Client: Which surface does the binder cover? The target is a DUF4426 domain-containing protein from Aliikangiella: MIGFNSKLFHLSQYSRRFLLIITSIIAAFSFTTSANEHTVGDVTVNYNALSAAMIPAEVASQYGITRSGRTGIVNIAVSKSGEPVIANIFGHGKNLAGQLKELAFKEIKEEKAIYYIATFTFRDGEKLIFDLQVQAEKKGILIPVKFKQQLYTQ

The starting minibinder is: SEEEVMEYGKEILDPKQLKDLKKAMKNPQYAKIFIALYKAAKKGPGPFKVGMMAAQLLQYAQEQFQAGNPLADVKDLQKIVDKELKALSQ

Here is the predicted structure of the unmutated complex.
Amino acid sequence: MIGFNSKLFHLSQYSRRFLLIITSIIAAFSFTTSANEHTVGDVTVNYNALSAAMIPAEVASQYGITRSGRTGIVNIAVSKSGEPVIANIFGHGKNLAGQLKELAFKEIKEEKAIYYIATFTFRDGEKLIFDLQVQAEKKGILIPVKFKQQLYTQ
Amino acid sequence: SEEEVMEYGKEILDPKQLKDLKKAMKNPQYAKIFIALYKAAKKGPGPFKVGMMAAQLLQYAQEQFQAGNPLADVKDLQKIVDKELKALSQ
């Protein structure tokens, strides 16, 4: 019997509770999504954009992210040969009308990870186009990363 | 690994939920997310990574609602995630 044995009691409270919450949410899903990564040579760029209101309140507070229903966030992580690396990230977002969304990326370091975030404002249902250039280790080639995301206010 | 995720899922999910998890794990993107969530649960990842994983799941739920496939009430899910993560940060 695996479910109630001593293995569960040896997990940290963060790990156990987070998994229970997240697995319960995920188990309700039955749909697929596209991969949000782009690889050139040994460099992989993971990218996404989402409403800042979706970020849990404690996390947003800890990292100084405003949880406005009209604030969007772009999140980028860059790895080289599977290892997190620092990067330069240039570019912008825009809507379908061509209105520019300026992006100023801030670096967030965790123990084994490096993330870049930029915030912007958006309107309910706005379709956004991101046109980025990513330079792993702040040198060498600029990798183009282009993607679209539709966002909804809360 | 996928096997480890499924074994842990057997501990906390009913048979219907486990079937949905198994179906979702066949999609490479979902499998990647589930494996990352399992590793996070086992190793205690940094709060930003956990927060972004939760935000991505809530965003996916919102996108499915907008496409006519409501999976859950996104606001109720947000409240549950906020409460649990706040409790863990203390």

Consultant: Its fourth helix lies across target Leu50, Met54, Ile55 and Pro56, while other helices meet a greasy stretch near the target's N-terminus. The structures and every change in binding here are predictions, not measurements.

Client: How would you categorise L57A in the binder?

Consultant: Predicted affinity-neutral, so the start remains the current lead. Leu57, in helix 4, packs against target Ile22 and Ile26, whereas alanine only grazes Ile22 and Ile25. That packing seems dispensable.

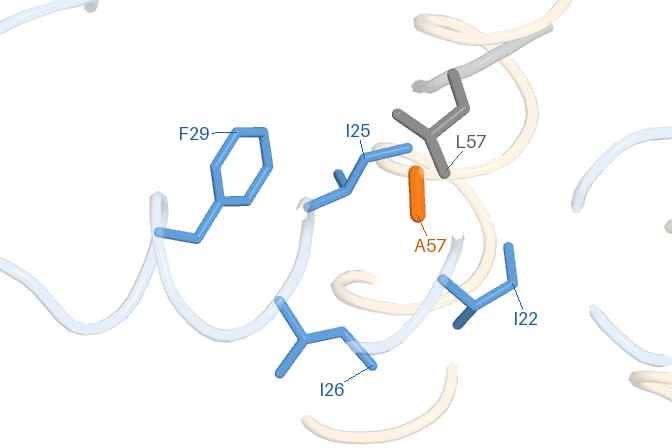
L57A near target Ile22, Ile25 and Ile26, with the old side chain gray, the new one orange and target residues blue. In every panel, a dashed line is a polar contact in that particular model; a bond that most other predictions lack is treated as absent in the text.

Client: Does L85I do anything to binding?

Consultant: Yes, it strengthens predicted binding and is kept. Both side chains rest on target Pro56 from helix 5. Isoleucine branches nearer the backbone and the binder shifts, but the contacts offer no clear explanation.

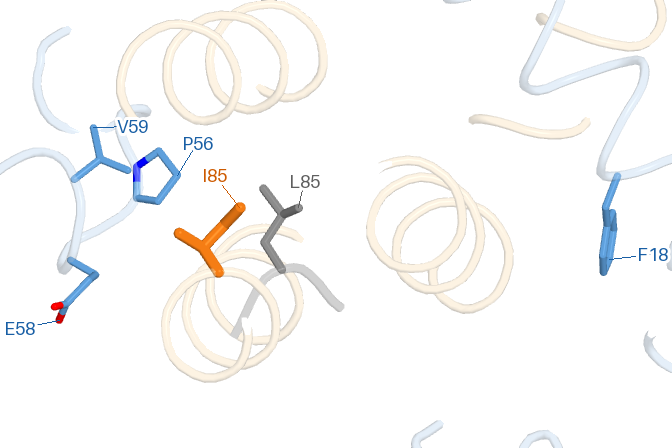
L85I beside target Pro56, Glu58 and Val59.

Client: After D20N+L21W+L37K, how well does it bind?

Consultant: Probably about as well as the current lead, which stays. Binder positions 20 and 21 make no lasting contact either way. In helix 3, Leu37 packs on target Ile22, while lysine merely brushes Thr32, again suggesting that this greasy stretch matters little.

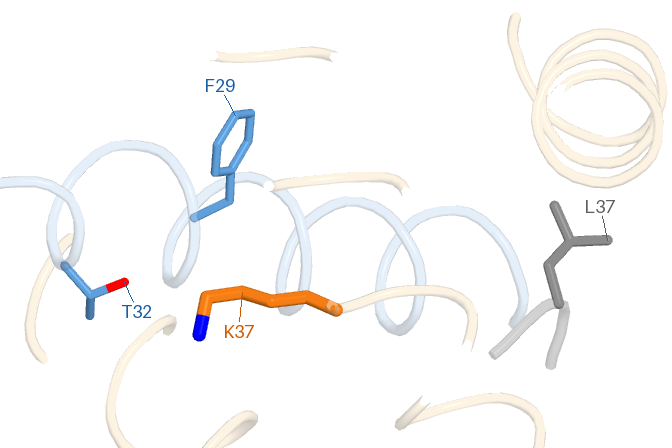
L37K near target Phe29 and Thr32, with the old binder overlaid on the new pose.

Client: Which category fits E4K?

Consultant: Affinity-neutral in the model, and it is left out. The charge reverses in helix 1, but neither side chain steadily touches the target.

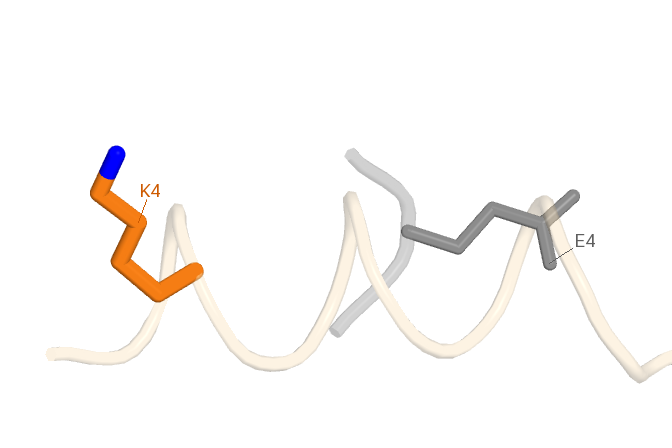
E4K, with the old binder overlaid on the new pose and no target residue close enough to draw.

Client: Does D82V affect binding at all?

Consultant: Yes, it is predicted to weaken it, and is dropped. Asp82, in helix 5, forms a salt bridge with target Arg67 and a hydrogen bond to the Ala57 backbone. Valine's side chain can do neither, which may be why the variant cannot be placed reliably.

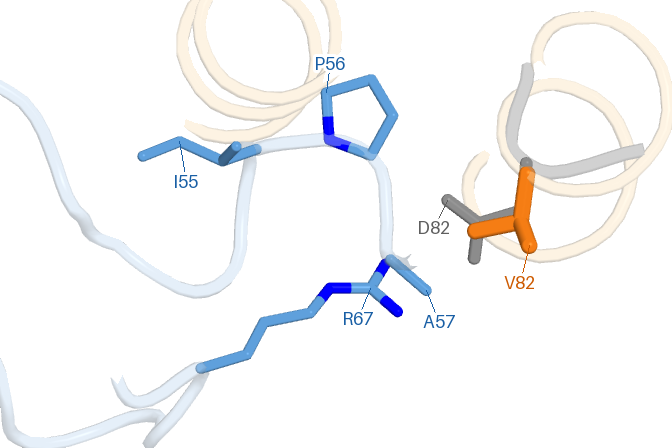
D82V near target Ala57 and Arg67, with the variant overlaid on the earlier pose.

Client: How well does the design with A55S bind?

Consultant: Less well, by prediction, so alanine stays. Binder Ala55 nestles against target Leu50, Met54 and Ile55. Serine brings a hydroxyl into that greasy spot, probably with no partner to replace water, and the binding arrangement becomes uncertain.

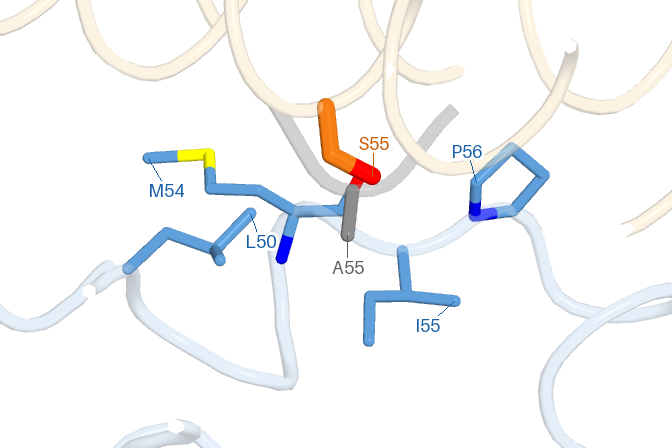
A55S among target Leu50, Met54 and Ile55.

Client: Where would you class A54I?

Consultant: Predicted affinity-enhancing, and it joins the current lead. In helix 4, alanine touches only target Pro56, while isoleucine also reaches Ile22. The extra nonpolar surface may help, as may a shift that brings binder Val74 against target Met54.

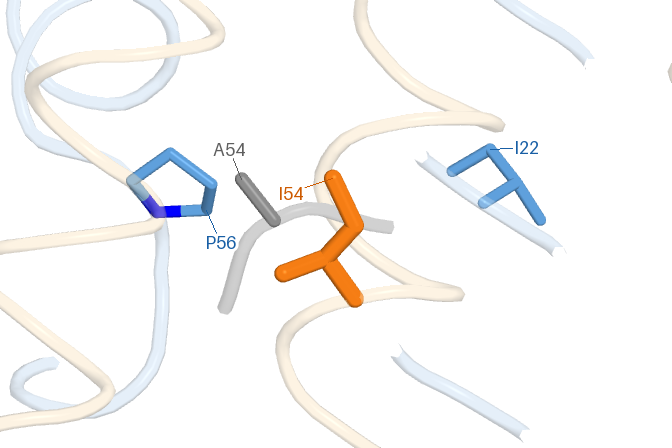
A54I with target Ile22 and Pro56.

Client: Does I33N make any difference?

Consultant: Not really; it is predicted neutral and set aside. Ile33, in helix 3, leans on target Phe31 and Thr33, and the polar asparagine only skims Thr33. Apparently this edge contributes little.

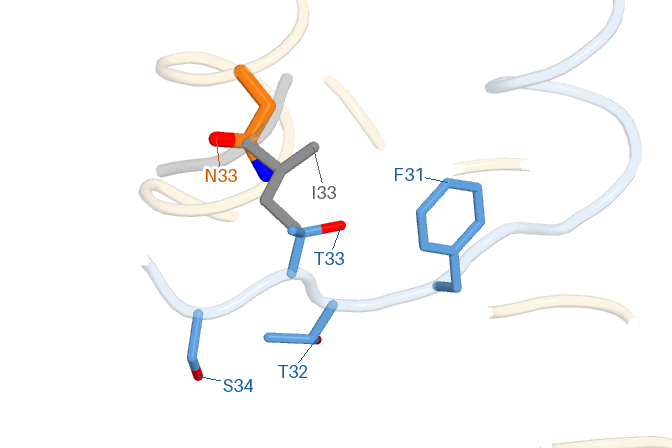
I33N near target Phe31 and Thr33.

Client: What is binding like after Q17R+A72I+E84D?

Consultant: Expected to be weaker, so none is kept. Binder Arg17 gains only glancing contact with target Thr23 and Ser24, and loop position 72 goes from brushing target Phe29 to brushing Ile25. Binder position 84 trades packing on target Ile21 for a salt bridge with the target's Arg17. That bridge does not guarantee a gain, though no single substitution can be blamed.

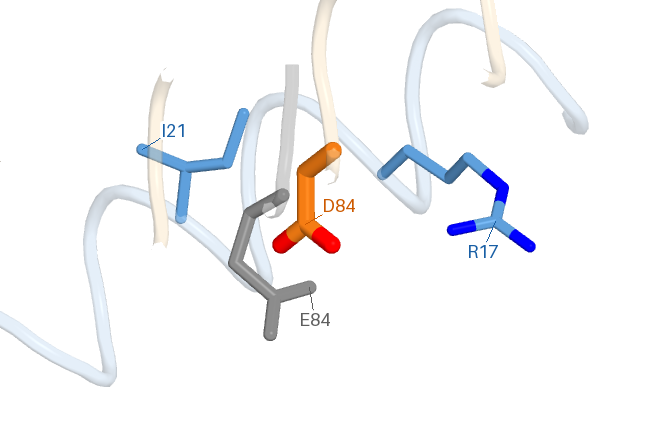
E84D beside target Arg17 and Ile21.

Client: How do you categorise Y8F+Q17R+L58F?

Consultant: Computed as affinity-neutral, leaving the current lead unchanged. Binder Tyr8 packs on target Leu19, whereas phenylalanine just grazes Thr23, and the new arginine hardly reaches target Ser24. At binder position 58, phenylalanine keeps leucine's contact with target Met54, so that site seems to tolerate a ring.

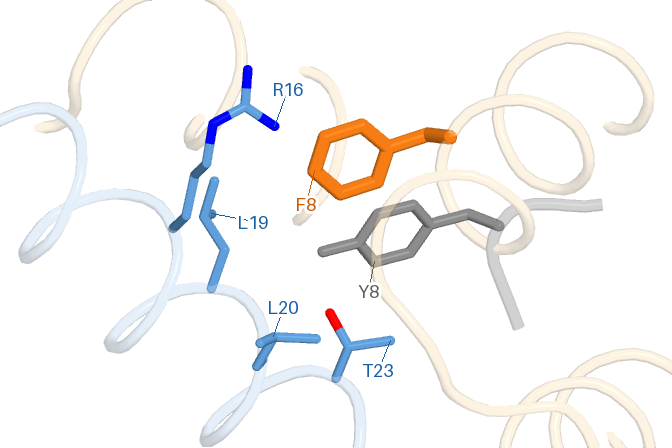
Y8F near target Leu19 and Thr23.

Client: Does L21Q+M52Q+A55L change binding?

Consultant: Yes, predicted binding is far weaker, and the design is discarded. Binder Leu21 only skirts the target, but Met52 packs on target Ile55, and Ala55 sits against Leu50, Met54 and Ile55. Glutamine at 52 adds polarity and leucine at 55 may crowd the patch. With three substitutions and no dependable pose, the cause remains open.

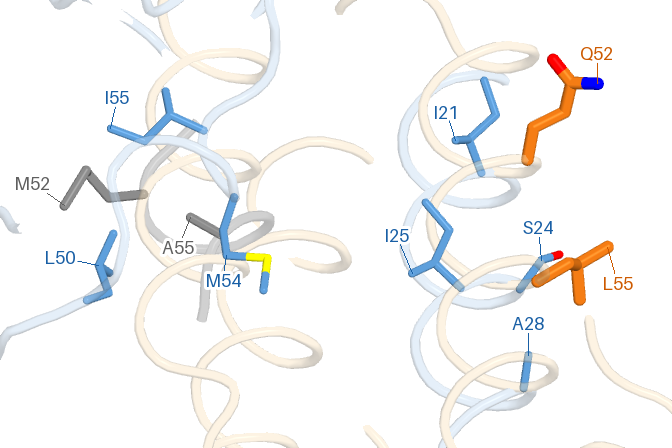
A55L and M52Q near target Leu50, Met54 and Ile55, with the variant overlaid on the earlier pose.

Client: After M6E+Y30F+P45K, how well does it bind?

Consultant: Far better, by prediction, and all three enter the current lead. Binder position 6 has no steady contact before or after, and position 30 loses its packing on target Phe31. Loop residue Pro45 only brushes target Leu11, whereas lysine lies against Glu111, where its positive charge may suit. The binder also adopts a different pose, so no one substitution earns the credit.

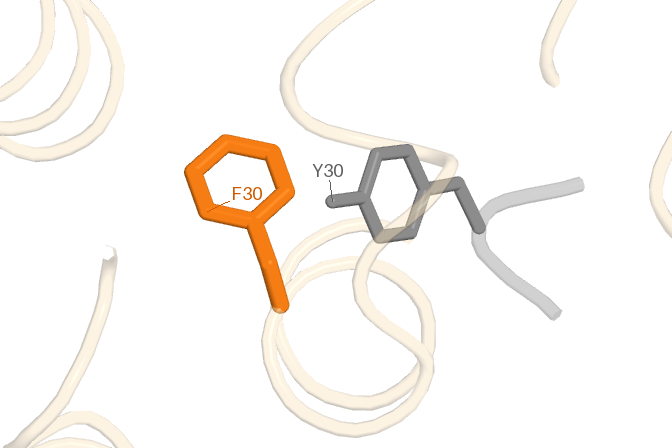
Y30F, with the old binder overlaid on the new pose and no target residue close enough to draw.

Client: Which category does E11K+Q62H+Q66R fall into?

Consultant: Predicted affinity-enhancing, and all are carried forward. Binder Lys11 grazes target Ala57, where glutamate has no steady contact. In helix 4, Gln62 touches target Met54 and hydrogen-bonds to Gln154; histidine packs on both, adds Tyr152 and bonds to the Gln154 backbone. Arg66 keeps glutamine's packing on Tyr152, also bonds to that backbone, and forms a salt bridge with target Asp124. This richer network plausibly explains the shared gain.

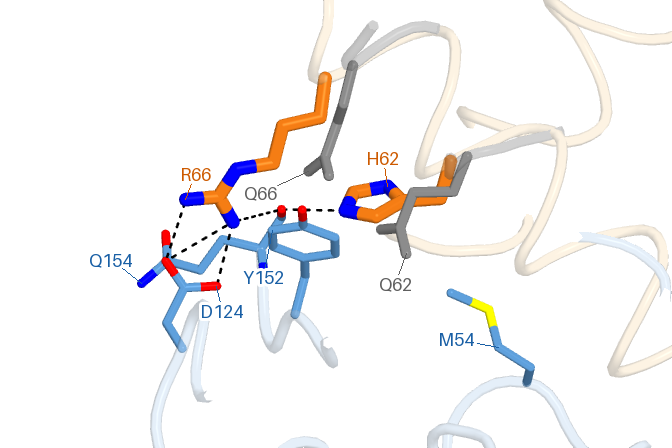
Q62H and Q66R with target Met54, Asp124, Tyr152 and Gln154.

Client: Does Y60L do anything?

Consultant: Not really; the model finds it neutral, and tyrosine stays. Although it is in helix 4, position 60 holds no steady target contact in this pose with either residue.

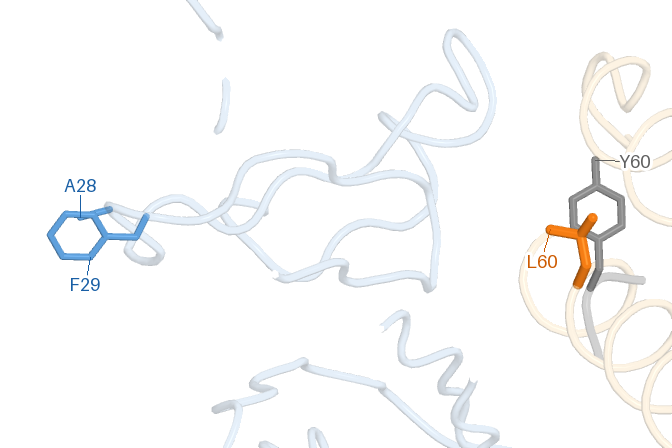
Y60L near target Ala28 and Phe29.

Client: How well does it bind with R66G+L77I+E84I?

Consultant: Less well, the prediction says, so the current lead stands. Binder positions 77 and 84 make no lasting contact either way. Glycine gives up Arg66's hold on target Asp124, Tyr152 and Gln154 and may loosen the helix, making it the likeliest cause, though it is not isolated. Binder Ile12 also loses its contacts with target Pro56, Ala57 and Arg67.

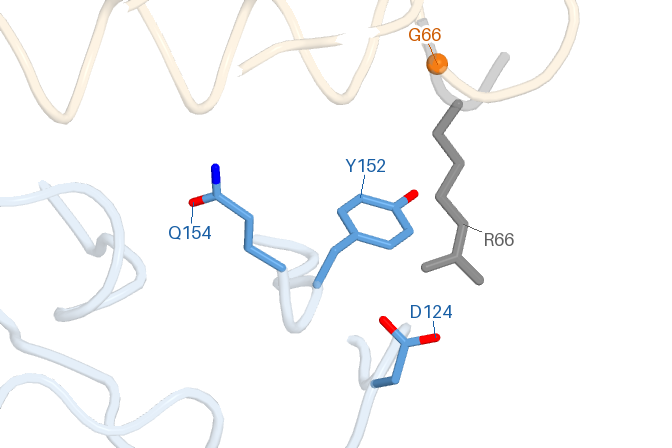
R66G near target Asp124, Tyr152 and Gln154.

Client: Which design is best overall?

Consultant: The one carrying M6E+E11K+Y30F+P45K+A54I+Q62H+Q66R+L85I. It is predicted to bind far better than the start, with a confidently modelled interface: SEEEVEEYGKKILDPKQLKDLKKAMKNPQFAKIFIALYKAAKKGKGPFKVGMMIAQLLQYAHEQFRAGNPLADVKDLQKIVDKEIKALSQ

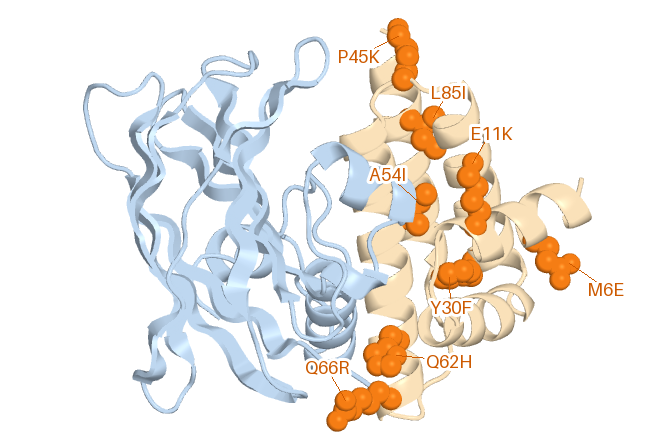
The final complex, with the target pale blue, the binder pale orange and side chains that differ from the start as orange spheres.

Client: So what does this target want from a binder?

Consultant: The predictions favor a helix with nonpolar side chains over target Leu50, Met54, Ile55 and Pro56: binder Met52, Ile54, Leu58 and a small Ala55. At one end, the ring of binder Phe48 sits among target Tyr63, Ile108, Tyr115 and Ile117, while nearby binder backbone bonds to Glu110 and Glu111. Further along, binder Gln59 bonds to the backbone of target Ala49 and Ser51. Binder His62 and Arg66 supply a ring and a positive charge for target Tyr152, Gln154 and Asp124. Target Arg67 seems to suit an acidic partner, binder Asp82 at first and Asp14 in the final pose.

The predictions argue against a polar residue at binder position 55 or removing Arg67's partner. More tentatively, avoid bulk at 55, polarity at 52 and glycine at 66. They give little reason to pursue the target's greasy N-terminal stretch, where the best design keeps no steady contact.